# Antibody Edits at the Interface with an HTH cro/C1-Type Protein

The target was an HTH cro/C1-type domain-containing protein from Alphaproteobacteria.

Target sequence: MLSIALKSPNELLRDVANRAKARRLSQNLTQEGLAARADVSLGTLKLFEKEGKASFATIVRIAFALDAVSEFESLFPPFTYIHIEDVANPSVRQRGRRK

Starting antibody Fv, numbered sequentially along each chain: VH: QVQLVQSGAEVKKPGSSVKVSCKASGYTFKDYGIHWVRQAPGQGLEWMGEIFPEHGDTDYNQRFKGRVTITADESTSTAYMELSSLRSEDTAVYYCARDTGLQGNYLDIWGQGTLVTVSS VL: DIVMTQTPLSLSVTPGQPASISCRSSQSLTVYGIITFLHWYLQKPGQSPQLLIYEGSNRASGVPDRFSGSGSGTDFTLKISRVEAEDVGVYYCMQDKEDPYTFGQGTKLEIK

The two are predicted to dock like this:
């Protein structure tokens, strides 16, 4: 947890790509096999695994093919609840106000 | 069969540029990265950079400080490496190589090499 | 840059005898216990390099089973169980964990 908070954006991209690669290897899939299952080109998958570069839609397709979609529920949680009143009666804002 | 065929040997003067071609056949060109690796006489291998032809994404070894440009032409299945501001220490055999299509970025098919000699 | 250090730099071997080449990296090349960013190439005299072993221990297509790779972390080994005359050349390890990709200095194998 602490080590993740200290990582640069590029380190995070590489970490995600390496985790996806590890999951593919654990399922005994070739890159060609995963690319076909995810409906992405082989070149796109290779770039993602090497550098973590991909559209978010591509990442979702890959995660779906790897049976790894549940982890997205923790990405960008809508808000942090510190108090019971925040959970029971949250204030809903329709527009951002800070610059 | 999968092949990478490179352009012929070149002799260049210091300060000029060289552009080496690498024509691929026997596979779907856009799906595999192309890397460039050089070898000075009697020395080891040095990675120069790569391109992913489908996206045109490139990465370069910063040792070359922008002197190297790698391009690809999908219509001819050909990759190119251009090295500018040539120096005598750039005398080397230049190889293109394909990354493997199965599991990563290791280089499974290599071109025959192109000798570039830089001399005054 | 990840520094790759090979030992020995030169080997002279009697045909039929084993050979062993070591490659050490300045950073770990294994991730999550299953990804290995270490590969071996052979460059025969007058030829282009050819892939020999990928991801630490997998033989490339057409590579005889007398070649084996092992190791993890920062320490990797290429073994030839019985050296043959066709094995002459320079052996390189290579990492593809991070840019720039780097090679070891090479180990020249010769026949006595």
């Amino acid at each position: 947890m602490l080590s993740i908070a200290l990582k640069s954006p590029n380190e995070l991209l590489r970490d995600v790509a390496n985790r996806a690669k590890a999951r593919r290897l654990s399922q005994n899939l070739t890159q060609e096999g995963l690319a076909a299952r995810a409906d992405v080109s082989l070149g796109t998958l290779k770039l993602f695994e090497k550098e973590g570069k991909a559209s978010f839609a591509t990442i979702v397709r890959i995660a779906f093919a790897l049976d790894a979609v549940s982890e997205f529920e923790s990405l960008f949680p809508p808000f942090t609840y510190i108090h019971i009143e925040d959970v029971a009666n949250p204030s809903v804002r329709q527009r951002g106000r800070r610059k | 069969q999968v092949q990478l065929v490179q352009s012929g040997a070149e002799v260049k003067k210091p300060g000029s540029s060289v552009k080496v071609s690498c024509k691929a056949s026997g596979y779907t060109f856009k799906d595999y990265g192309i890397h460039w690796v050089r070898q000075a006489p009697g020395q080891g291998l040095e990675w120069m950079g790569e391109i992913f032809p489908e996206h045109g994404d490139t990465d370069y070894n910063q040792r070359f400080k922008g002197r190297v440009t790698i391009t690809a032409d999908e219509s001819t299945s050909t990759a190119y490496m251009e090295l500018s501001s040539l120096r005598s220490e750039d005398t080397a055999v230049y190889y293109c190589a394909r990354d493997t299509g199965l599991q990563g970025n290791y280089l499974d098919i290599w071109g025959q090499g192109t000798l570039v000699t830089v001399s005054s | 840059d990840i520094v790759m250090t090979q030992t020995p730099l030169s080997l002279s071997v009697t045909p039929g005898q084993p050979a062993s080449i070591s490659c050490r990296s300045s950073q770990s090349l294994t991730v999550y216990g299953i990804i290995t960013f270490l590969h071996w190439y052979l460059q025969k005299p007058g030829q282009s390099p050819q892939l020999l072993i990928y991801e630490g221990s997998n033989r490339a297509s057409g590579v005889p089973d007398r070649f084996s790779g092992s190791g993890s972390g920062t320490d990797f080994t290429l073994k030839i169980s019985r050296v043959e005359a066709e094995d002459v050349g320079v052996y390189y390890c290579m990492q593809d964990k991070e840019d720039p990709y780097t090679f070891g200095q090479g180990t020249k194998l010769e026949i006595k």

All structures and outcomes described here came from computational prediction, and none was measured in an experiment.

## 1. Heavy D57T and L102D

Heavy D57T in CDR-H2 and heavy L102D in CDR-H3 together improved predicted binding. Thr57 lay against target Leu47 as the aspartate had, while Asp102 kept the leucine's contact with target Thr30 and its backbone hydrogen bond to target Gln31. Removing a charge beside a hydrophobic leucine may have helped, but neither edit was tested alone. Both entered the working design.

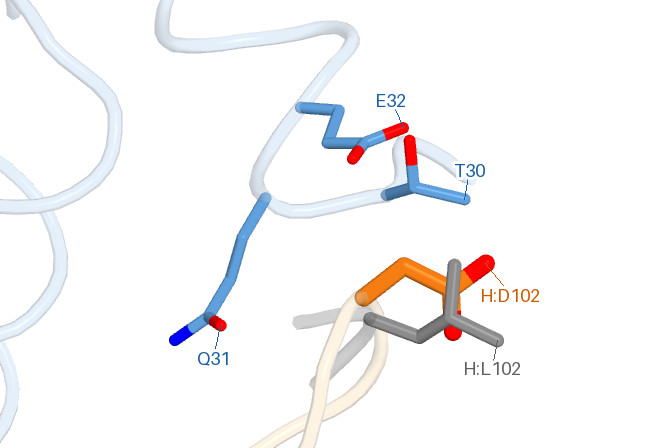
Heavy L102D beside target Thr30, Gln31 and Glu32, with the old side chain in gray, the new one in orange and target residues in blue. The close-ups each come from a single predicted structure, whose polar contacts are dashed; only those that persist from model to model count as bonds in the text.

## 2. Heavy L107I

Heavy L107I, near the end of CDR-H3, gave a far better predicted binder and was carried forward. Neither residue touched the target steadily, but nearby heavy Asn105 gained hydrogen bonds to target Gln31 and the backbone of target Lys46, and also packed against that lysine. Meanwhile, heavy Glu50 and Asp99 lost salt bridges to target Lys50, and light Ile34 left target Ser26. Isoleucine branches closer to the backbone than leucine, so it may have reshaped the loop in a way that seated Asn105 better.

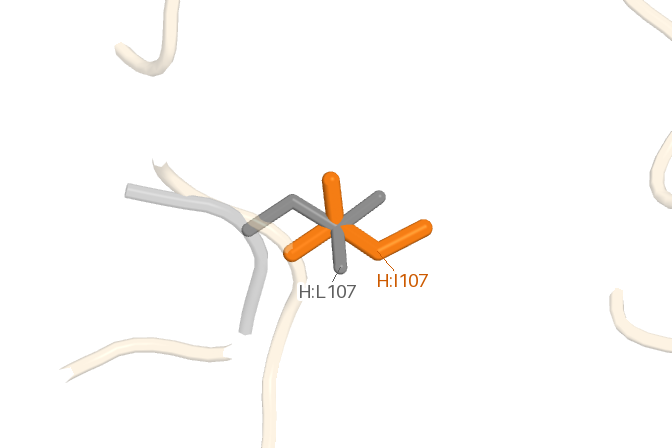
Heavy L107I, with no target residue near enough to be drawn.

## 3. Heavy G101Q

With heavy G101Q in CDR-H3, predicted binding was essentially unchanged. Glutamine preserved the glycine's hydrogen bond to target Lys46, which used the binder's backbone and so needed no particular side chain. Light Ile34 regained target Ser26 and light Tyr101 formed a hydrogen bond to target Lys50, without evident benefit. The working design kept glycine.

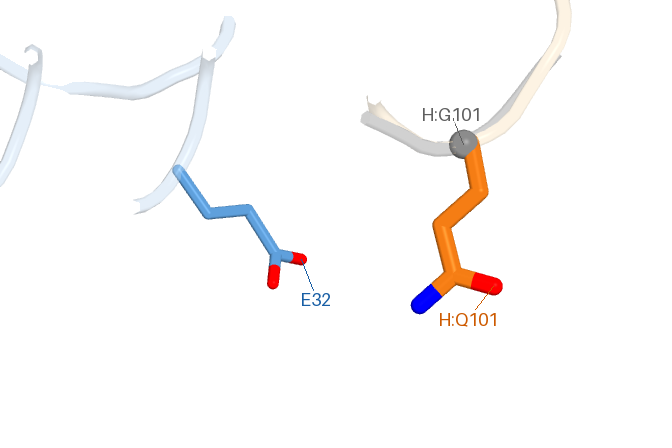
Heavy G101Q near target Glu32.

## 4. Heavy F52V and N105Y

Combining heavy F52V in CDR-H2 with heavy N105Y in CDR-H3 greatly reduced predicted binding, and both edits were dropped. Phe52 had rested against target Lys46, Leu47 and Lys50, while Asn105 had formed hydrogen bonds with target Gln31, Lys46 and Lys50. The variant could not be placed reliably on the target, leaving its new contacts unknown. Losing a broad aromatic surface and a compact polar side chain together plausibly undermined this shared patch.

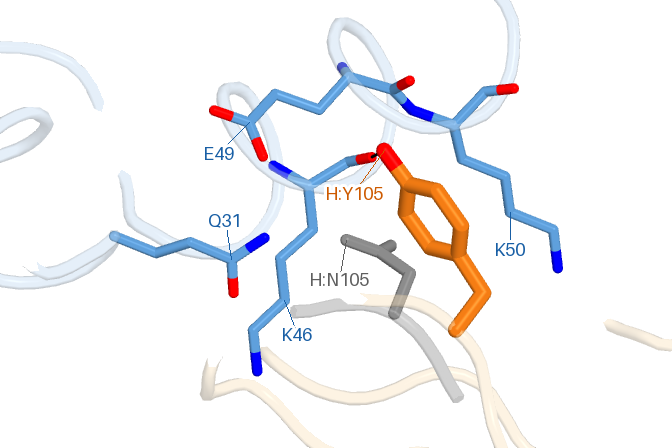
Heavy N105Y with target Gln31, Lys46, Glu49 and Lys50.

## 5. Light I35L

Light I35L in CDR-L1 made no appreciable difference to predicted binding and was not retained. Leucine covered target Asn18, Lys21 and Ala22 just as isoleucine had, suggesting that this helical surface accepted either shape of hydrophobic side chain.

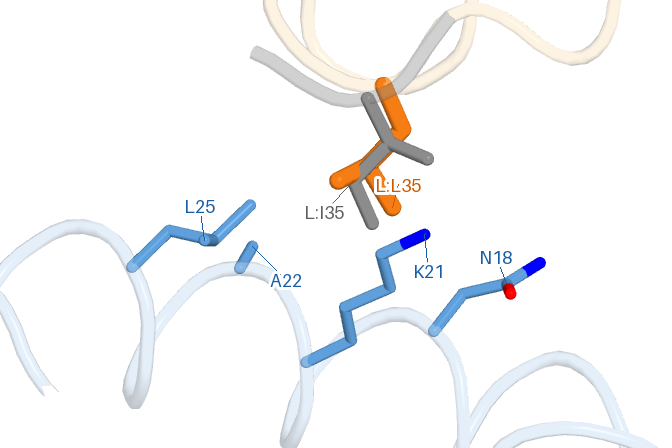
Light I35L beside target Asn18, Lys21, Ala22 and Leu25.

## 6. Light I35D

Light I35D, at the same position, produced a poorer predicted binder. Aspartate still touched target Lys21 but lost the packing against target Asn18 and Ala22, and a new hydrogen bond from light Tyr32 to target Arg19 did not compensate. Given the tolerance for leucine, the site appeared to favor nonpolar bulk over a short acid, even beside a lysine. Isoleucine stayed.

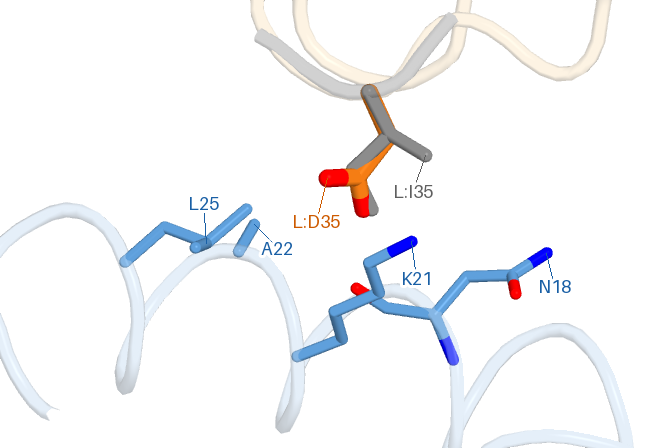
Light I35D beside target Asn18, Lys21, Ala22 and Leu25.

## 7. Light D99S

After light D99S in CDR-L3, predicted binding remained about the same. The aspartate had formed a salt bridge with target Arg14 while sitting near the like charge of target Glu51, whereas serine made no lasting contact. The loss of an attraction may have been offset by relief from a repulsion. The edit was not kept.

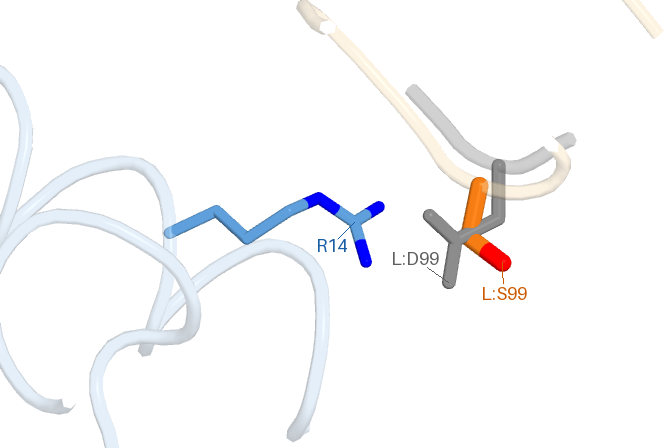
Light D99S near target Arg14.

## 8. Light E55N

Light E55N in CDR-L2 was predicted neither to boost nor to diminish binding, and glutamate was retained. The neutral asparagine gave up the salt bridge to target Lys21. Elsewhere, hydrogen bonds appeared from heavy Asp102 to the backbone of target Glu32 and from light Tyr101 to target Lys50. Either the bridge contributed little or these bonds made up for it.

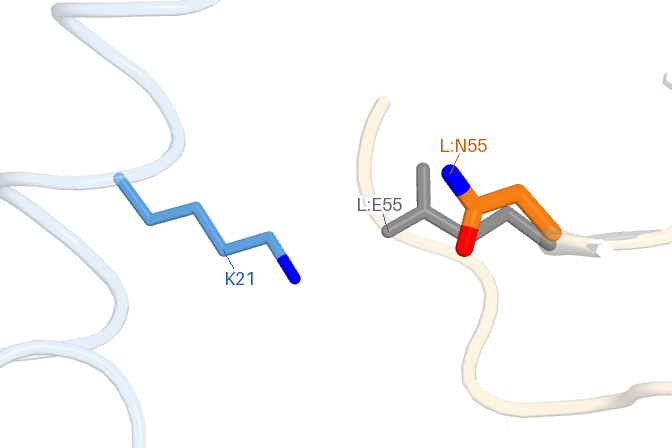
Light E55N near target Lys21.

## 9. Heavy D102I and light I35L

Pairing heavy D102I in CDR-H3 with light I35L in CDR-L1 left predicted binding effectively unchanged. Leu35 again reproduced the isoleucine's contacts. Ile102 kept the packing against target Thr30 and the backbone bond to target Gln31, while removing a negative charge near target Glu32. That repulsion therefore seemed to cost little. Neither edit was adopted.

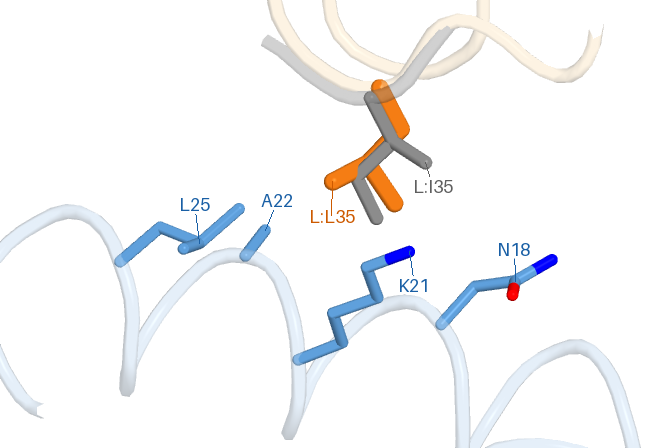
Light I35L with target Asn18, Lys21, Ala22 and Leu25.

## 10. Light V31S

Light V31S in CDR-L1 yielded a comparable predicted binder and was set aside. Valine had only grazed target Asn18, and the smaller, polar serine made no persistent contact, so there was probably little to lose.

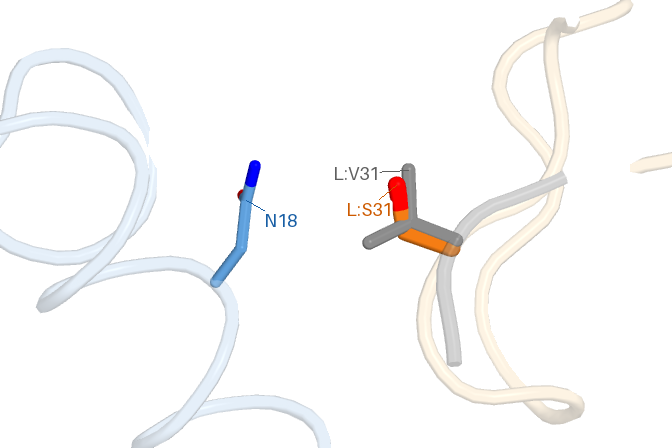
Light V31S near target Asn18.

## 11. Heavy D102E

Heavy D102E lengthened an acidic side chain in CDR-H3, and predicted binding held level. Glutamate no longer touched target Thr30 or lay close to target Glu32, while heavy Asp99 gained a salt bridge to target Lys46. Aspartate, isoleucine and glutamate all preserved the backbone bond to target Gln31 and fared alike, suggesting that the main chain mattered most at this position. The working design kept Asp102.

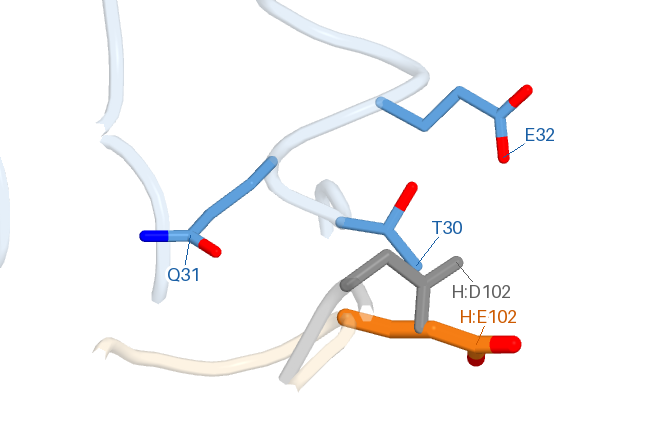
Heavy D102E beside target Thr30, Gln31 and Glu32.

## 12. Heavy G104R and light Y32F

With heavy G104R in CDR-H3 and light Y32F in CDR-L1, the modelled interface deteriorated. Arg104 reached target Lys21 and Leu25 but lacked the glycine's backbone hydrogen bond to target Lys46. Phe32 kept the tyrosine's packing against target Asn18 and Arg19 and added Ala22.

Contacts also shifted along heavy CDR-H3. Gln103 replaced Asp102 against target Thr30, and Asn105 lost its backbone bond to target Lys50 as Asp99 gained a salt bridge there. Arginine may have distorted a loop suited to a small, flexible glycine, although the trial did not separate the edits. Both were discarded.

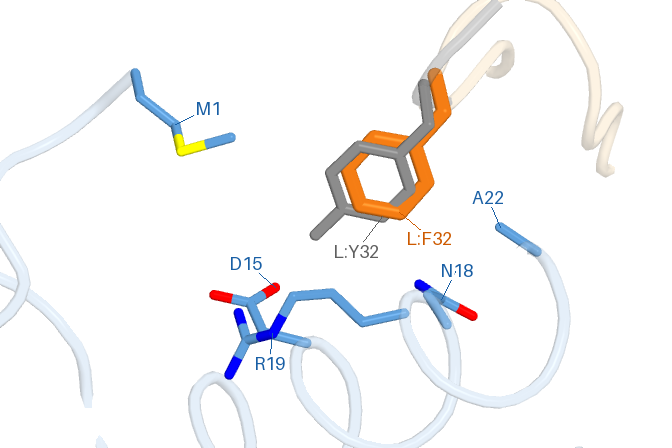
Light Y32F among target Met1, Asp15, Asn18, Arg19 and Ala22.

## 13. Heavy N105Y

Heavy N105Y, now made alone, was predicted to diminish binding and was not kept. Tyrosine still leaned against target Lys50 but lost the asparagine's hydrogen bonds and its packing against target Lys46. Heavy Asp102 also parted from target Thr30 and Gln31. The large ring apparently could not fit where the small amide had donated and accepted hydrogen bonds. The loss was milder than in trial 4, implying that F52V had added to the damage there.

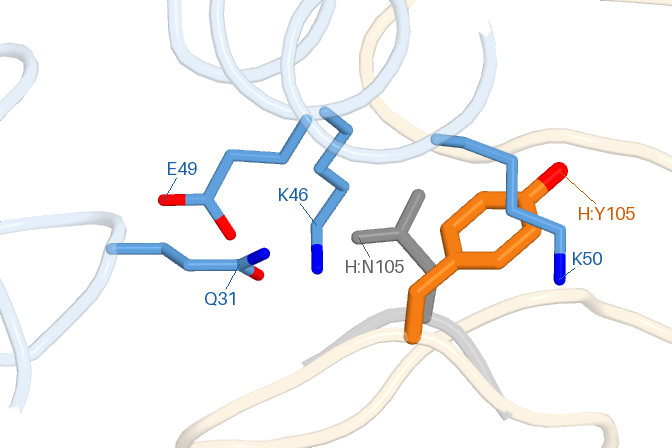
Heavy N105Y beside target Gln31, Lys46, Glu49 and Lys50.

## 14. Heavy D108A

Heavy D108A, at the base of CDR-H3, improved the modelled interface and joined the working design. Neither aspartate nor alanine made steady contact with the target. However, heavy Tyr32 gained a hydrogen bond to target Glu32, and heavy Glu50 and Asp59 formed salt bridges with target Lys50. Like charges also separated, heavy Glu50 from target Glu51 and heavy Asp102 from target Glu32, although heavy Gly101 lost its backbone bond to target Lys46. The effect was presumably indirect, with the smaller, neutral residue letting the loops settle into better charge pairings.

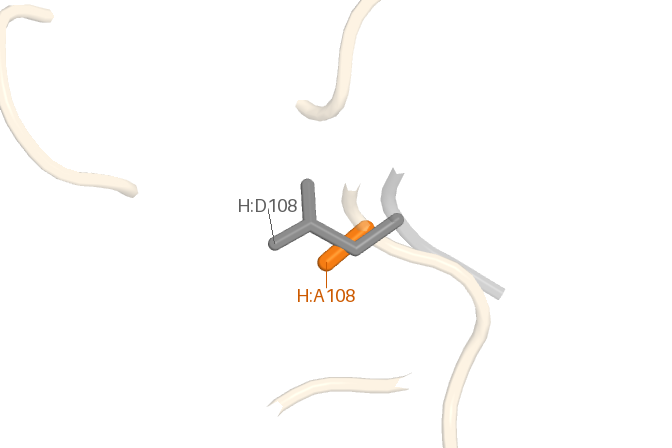
Heavy D108A, with no target residue close enough to appear.

## 15. Heavy T57S and Q103G

Heavy T57S in CDR-H2, together with heavy Q103G in CDR-H3, reduced predicted binding. Ser57 stayed against target Leu47 and added hydrogen bonds to target Glu51 and Lys53, while Gly103 kept the backbone bond to target Arg24. Heavy Tyr32, however, lost its bond to target Glu32, and heavy Glu50 and Asp59 lost their bridges to target Lys50, with Glu50 again near target Glu51.

These losses may have outweighed the gains, which also included a salt bridge from light Asp96 and packing from heavy Asn105, both to target Lys50. The outcome could not be assigned to either edit, and neither was retained.

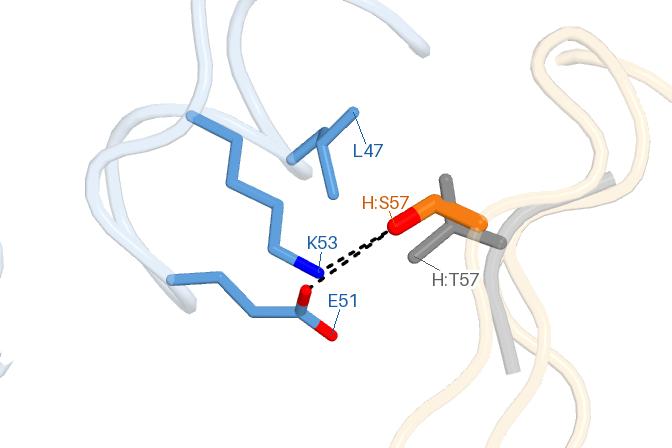
Heavy T57S beside target Leu47, Glu51 and Lys53.

## The final design and what the predictions favored

The best design came from trial 14 and carried heavy D57T, L102D, L107I and D108A. It was a far better predicted binder than the starting antibody, and its interface was modelled with confidence.

Final sequence: VH: QVQLVQSGAEVKKPGSSVKVSCKASGYTFKDYGIHWVRQAPGQGLEWMGEIFPEHGTTDYNQRFKGRVTITADESTSTAYMELSSLRSEDTAVYYCARDTGDQGNYIAIWGQGTLVTVSS VL: DIVMTQTPLSLSVTPGQPASISCRSSQSLTVYGIITFLHWYLQKPGQSPQLLIYEGSNRASGVPDRFSGSGSGTDFTLKISRVEAEDVGVYYCMQDKEDPYTFGQGTKLEIK

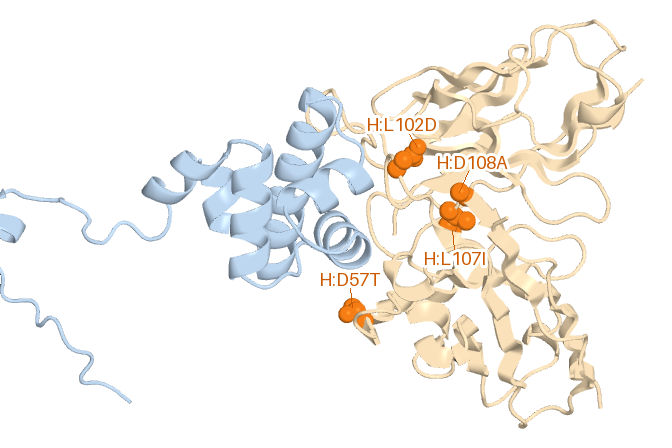
The whole final complex, with the target in pale blue, the binder in pale orange and side chains that differ from the start as orange spheres.

The predictions favored a binder that surrounded target Lys46, Leu47 and Lys50 with an aromatic ring at heavy 52, a small amide at heavy 105 and acids at heavy 50, 59 and 99. The CDR-H3 backbone supplied hydrogen bonds to target Arg24, Gln31 and Lys46, with some freedom of side chain at heavy 101 and 102. Behind these contacts, isoleucine at heavy 107 and alanine at heavy 108 were preferred, probably for their influence on loop shape.

On the light chain, Tyr32, Ile34 and Ile35 covered the target helix from Asn18 to Ser26, and leucine served equally at position 35. The salt bridges from light Glu55 and Asp99 were individually dispensable when tested. The predictions argued against aspartate at light 35 and tyrosine at heavy 105 and, less certainly because the edits came in pairs, against shrinking heavy Phe52, enlarging heavy Gly104, or trimming heavy Thr57 and Gln103 together.